A tryptophan on a helix of the target, a DUF6879 family protein from Pseudonocardia, marked a site that also took in neighboring loops and strands bearing arginines. The binder was a 122-residue nanobody, numbered here sequentially along its chain. All structures and binding outcomes were predictions, with no experimental measurement behind them.

Target sequence: MLDGKNMSALIRENYRRPGDRKDRVERLRWYNVPSQNADRDAFLTGSPIDWARKQAFLDDLADERARGLVSNRVRIFPAVELNEDELMSCHLGYPYVGRDQDIRVLHRGEHAIPDILDHDYWILRPVNDPVHVLRMHYADDGAFLGATDITDPAEQAPYLREWSLSWAIAEPFGPWWTRHGEWHRRVAA

Starting nanobody: QVQLAESGGGLVQAGGSLRLSCAASGRTGGLFFMGWFRQAPGKERDFVAGILVAFGLTYYADSVKGRFTITRDNYKNTLYLQMDSLKPEDTAVYYCKGVVPRGRTFSSYDVWGQGTLVTVSS

In the starting model, the nanobody's F33, L52 and V99 lay against the target helix running through R161 to I169, and its framework F47 met target A112 and I169. Framework E44 formed a salt bridge with target R179, while CDR3 reached toward the target's strands. Each step applied replacements to the best design so far.

Step 1 introduced S108F+D110L in CDR3, which greatly reduced predicted binding. Binder S108 had made a hydrogen bond to target W167, and binder D110 a salt bridge to target R104. Neither hydrophobic substitute could supply the same polar interaction, and the variant could not be placed reliably on the target. The pair was discarded, with the share due to each replacement unknown.

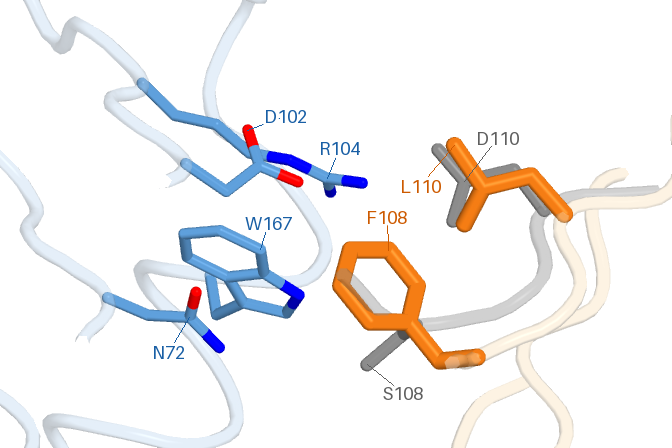
S108F+D110L is overlaid on the earlier pose, with old side chains in gray, new ones in orange and target N72, D102, R104 and W167 in blue. The close-ups each come from a single predicted structure, whose polar contacts are dashed; only those that persist from model to model count as bonds in the text.

In step 2, L52Q+Y59M in CDR2 produced much looser predicted binding than the starting design. Binder L52 had rested on target R161, S164 and L165. Binder Y59 had covered target P114, L165 and I169 while hydrogen bonding to the backbone of I113. Glutamine brought polarity to a largely nonpolar contact, and methionine lacked both ring and hydroxyl. Either could explain the loss of a well-defined pose, and neither was kept.

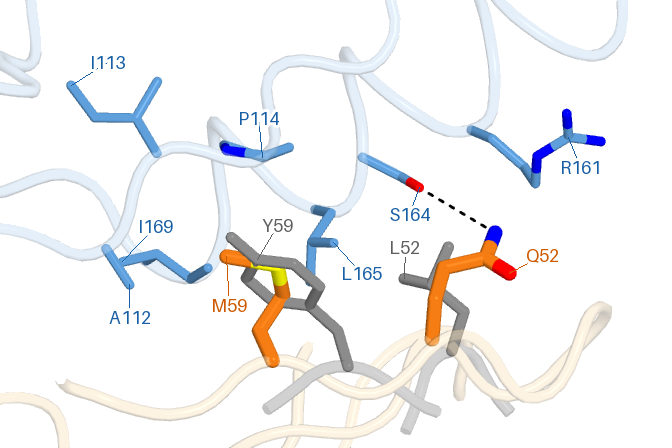
L52Q+Y59M is shown with target I113, P114, R161, S164, L165 and I169.

When L52I+K97F was introduced in step 3, the modelled complex was far weaker. In CDR3, binder K97 had hydrogen bonded to the backbone of target A168, despite lying near the positive target R104. Phenylalanine removed that like-charge pairing but also the hydrogen bond donor, while isoleucine moved the branch at position 52 closer to the backbone. No dependable pose emerged to separate these effects, and the pair was dropped.

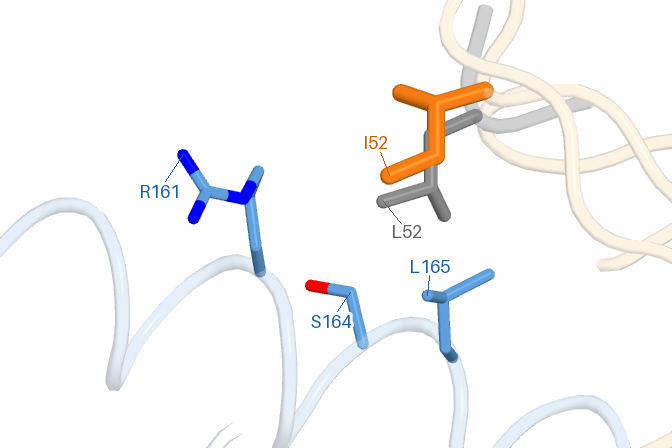
L52I is overlaid on the earlier pose beside target R161, S164 and L165.

As a result of L52V+S107D in step 4, predicted affinity decreased sharply. Valine shortened the binder's reach toward the target helix. In CDR3, binder S107 had hydrogen bonded to target D102, so aspartate would have set two negative charges together. Both were plausible liabilities, but the variant's placement was too uncertain to confirm either, and the starting design was retained.

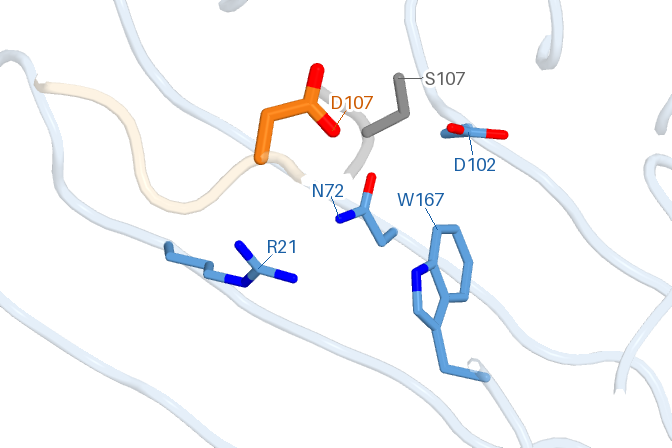
S107D is overlaid on the earlier pose among target R21, N72, D102 and W167.

Step 5 tested Y59E alone, and the prediction placed it far below the best design so far, with no settled pose. The binder's tyrosine had suited its surroundings, offering a ring to target P114, L165 and I169 and a hydroxyl for the I113 backbone. Glutamate probably gave up that coverage and put a charge against a hydrophobic patch. Y59 was kept.

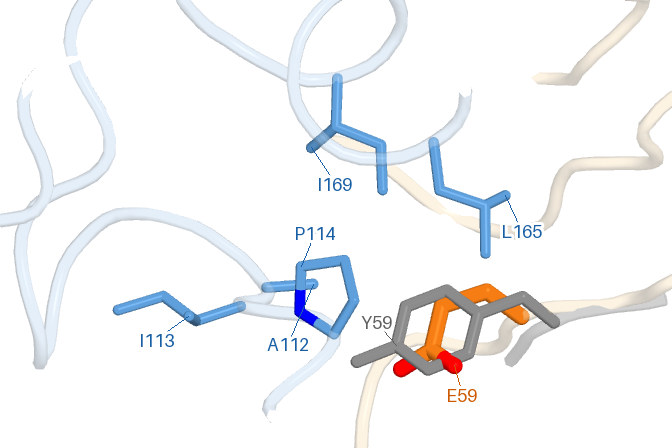
Y59E is shown with target A112, I113, P114, L165 and I169.

Step 6 introduced L57S+F106G, which boosted predicted binding. In CDR2, binder L57 had leaned on target R161, which serine only grazed. In CDR3, binder F106 had contacted target R65, V70, D100 and Q101, with a backbone hydrogen bond to N72. Glycine instead made a backbone hydrogen bond to target R21. Lost side-chain contact did not explain the gain, although glycine may have let the loop settle differently. Both replacements were carried forward, and neither could be credited alone.

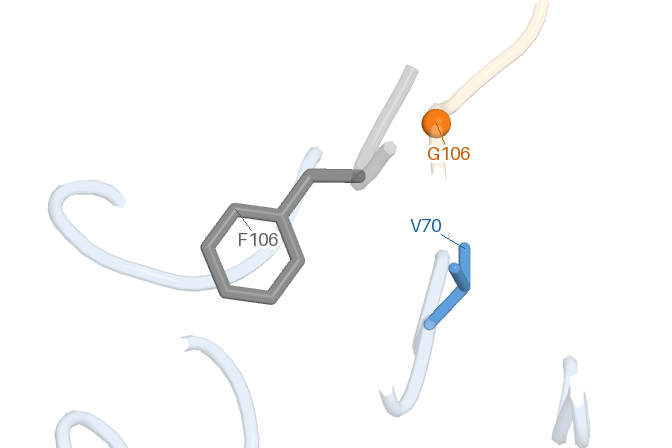
F106G is shown near target V70, with the old binder overlaid on the new pose.

In step 7, P101L+S108T in CDR3 produced tighter predicted binding than the best design so far. Binder P101 had made no consistent contact, and leucine just brushed target R21. Binder S108 by then lay only lightly against target R21 and W167, whereas threonine restored the hydrogen bond to W167. Its branched side chain may have held the hydroxyl in place, though removing proline could also have reshaped the loop. Both were adopted.

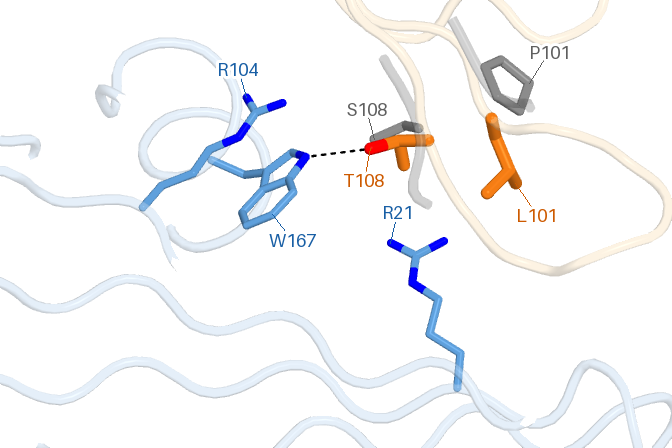
P101L+S108T is shown with target R21, R104 and W167.

When G106M+D110L was introduced in step 8, the predicted complex was much weaker and lacked a reliable arrangement. Binder G106 had been skimming target G19, R21 and V70, where methionine may have been hard to accommodate. Leucine at binder position 110 again removed the charge that paired with target R104. The causes could not be separated, and neither replacement was retained.

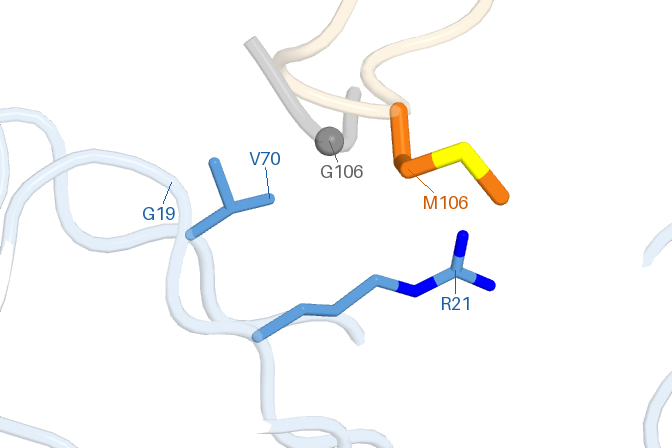
G106M is shown with target G19, R21 and V70.

As a result of S107R in step 9, predicted affinity increased. Binder S107 had by then come to rest against target V70, and arginine kept that contact while approaching the like-charged target R65. The contacts did not account for the improvement. The long side chain may have covered V70 better, or its charge may have suited the neighborhood of target D102, although no salt bridge was seen. R107 joined the best design so far.

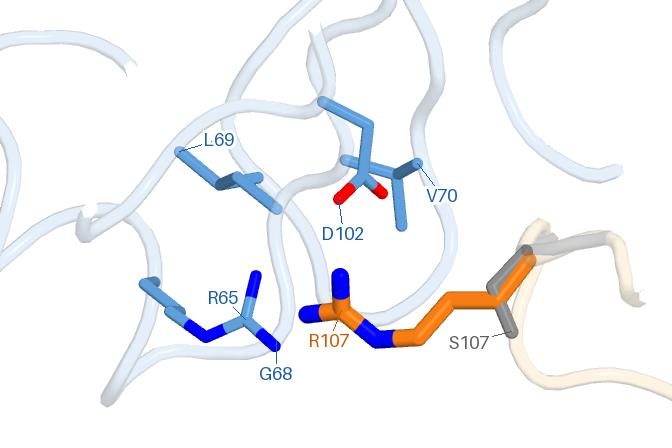
S107R is shown with target R65, G68, L69, V70 and D102.

Step 10 tested Y59D+G106N, which the prediction placed far below the best design so far. Aspartate, like glutamate earlier, exchanged the binder's aromatic ring for a charge beside target P114, L165 and I169. Asparagine added a side chain where glycine had lightly met target G19, R21 and V70. The pose was unresolved, and given step 5, losing Y59 may have been sufficient. The pair was set aside.

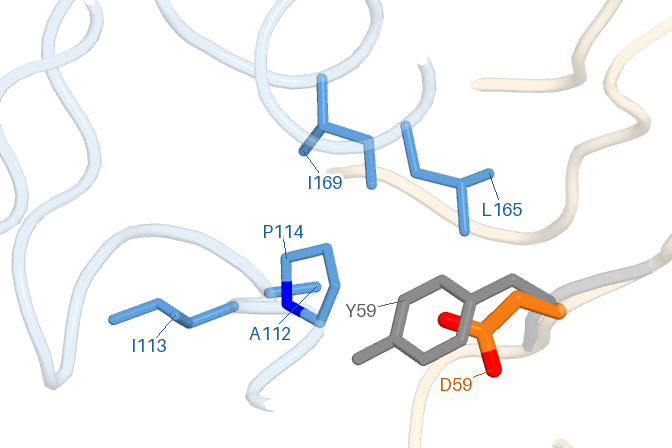
Y59D is overlaid on the earlier pose beside target A112, I113, P114, L165 and I169.

Step 11 introduced K97I+L101V, which greatly reduced predicted binding and left the binder's position uncertain. Binder L101 had made only marginal contact with target R21, whereas binder K97 had supplied the hydrogen bond to the target A168 backbone. As in step 3, that bond may have been worth more than relief from the charge of target R104, though K97 was not changed alone. Both residues stayed as they were.

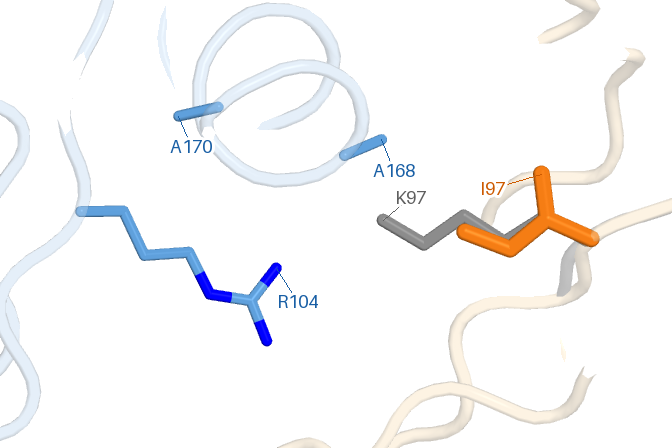
K97I is shown with target R104, A168 and A170.

In step 12, L52W+F55L in CDR2 produced far looser predicted binding, with no trustworthy pose. Tryptophan added bulk where binder L52 had fitted against target R161, S164 and L165, and leucine removed the binder F55 ring from target L160 and R161. Polar, differently branched, smaller and larger substitutes at position 52 had all accompanied large losses. This suggested a close fit for leucine, although each came with a second replacement. The pair was not adopted.

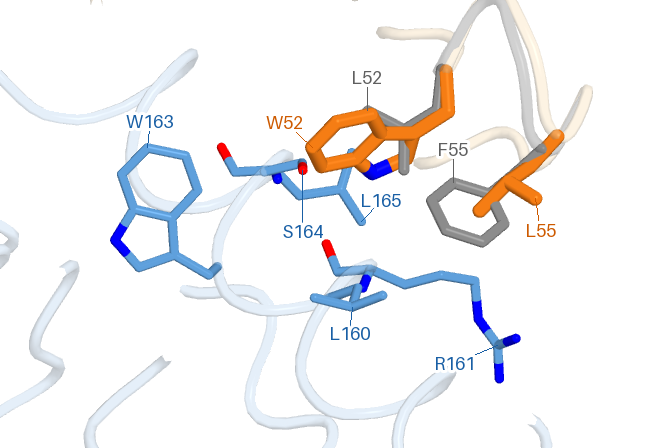
L52W+F55L is overlaid on the earlier pose beside target L160, R161, W163, S164 and L165.

When F55Y+T108Y was introduced in step 13, the modelled complex was about as tight as before. Binder Y55 kept contact with target R161 but lost L160. Binder Y108 traded the hydrogen bond to target W167 for bonds to D23 and W163, and lay against R21, N72, W163 and W167. Binder L101 also settled onto target R21. An aromatic ring therefore fitted at position 108 in this background, but the added contacts brought no net gain, perhaps because Y55 offset them. The best design so far was unchanged.

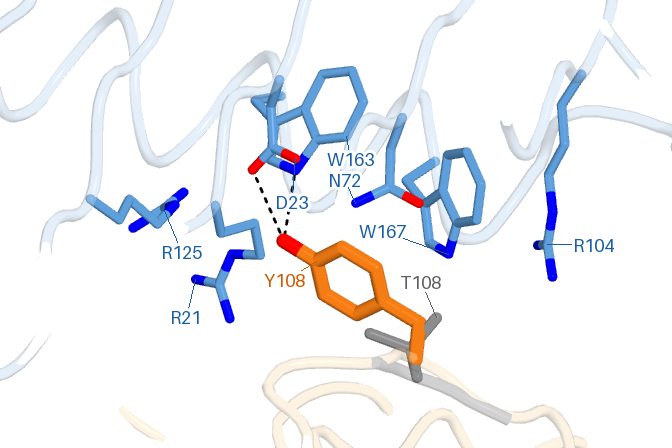
T108Y is shown with target R21, D23, N72, R104, W163 and W167.

As a result of S57R+G106F in step 14, predicted affinity decreased steeply and no clear pose remained. Binder S57 had sat at the edge of target R161, where arginine risked charge repulsion. Phenylalanine had been accommodated at binder position 106 in the starting design, but may no longer have fitted near target G19, R21 and V70 after the other CDR3 changes. Both replacements were left out.

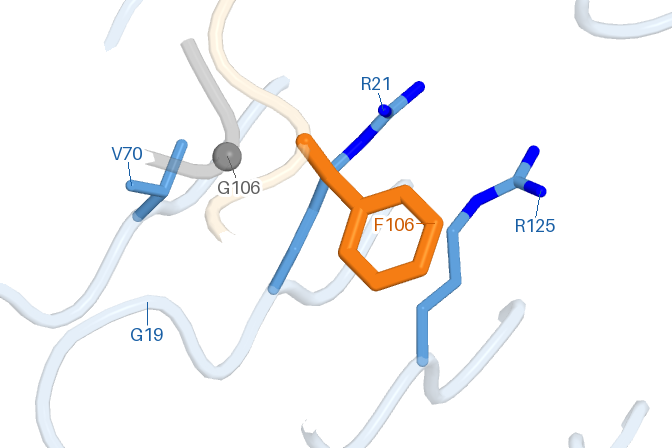
G106F is overlaid on the earlier pose among target G19, R21, V70 and R125.

Step 15 tested D110T alone, and the prediction placed it far below the best design so far, without a stable placement. Threonine was polar but could not form the binder's salt bridge to target R104. This implied that the negative charge mattered, and that its removal could have sufficed for the losses in steps 1 and 8. D110 was kept.

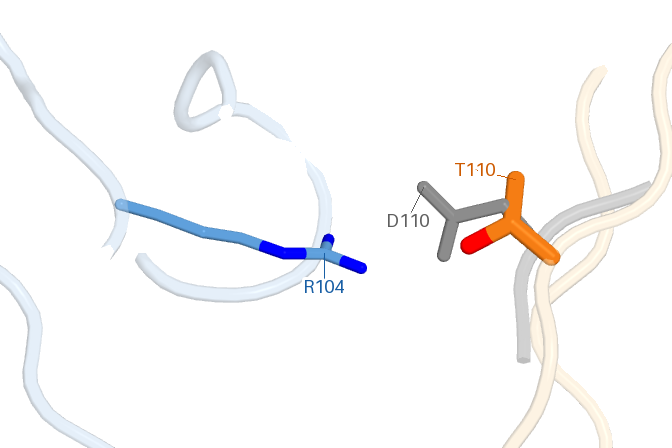
D110T is overlaid on the earlier pose beside target R104.

The best design overall came from step 9 and carried L57S+P101L+F106G+S107R+S108T. It had a confidently modelled interface and was predicted to bind far better than the start.

Final nanobody: QVQLAESGGGLVQAGGSLRLSCAASGRTGGLFFMGWFRQAPGKERDFVAGILVAFGSTYYADSVKGRFTITRDNYKNTLYLQMDSLKPEDTAVYYCKGVVLRGRTGRTYDVWGQGTLVTVSS

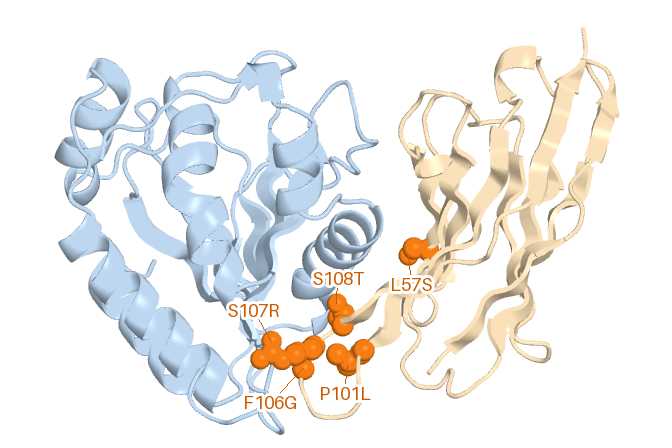
The final complex is shown with the target in pale blue, the binder in pale orange and the side chains that differ from the start as orange spheres.

The predictions most clearly favored two binder residues: tyrosine at 59, covering the hydrophobic patch at target P114, L165 and I169, and aspartate at 110, paired with target R104. Paired replacements gave less direct support for leucine at 52 against the helix and lysine at 97 for the target A168 backbone. Binder F33, E44, F47 and V99 maintained their contacts but were not varied, and an aromatic residue at 55 stayed against target R161.

The predicted gains came with small residues at binder positions 57 and 106, leucine at 101, arginine at 107 beside target V70, and threonine at 108 bonding to target W167. Of these, only R107 was tested alone. The predictions disfavored an acid at 59 and a neutral residue at 110. More tentatively, they argued against reshaping L52, making 97 hydrophobic, or returning a side chain to 106 in the remodelled loop.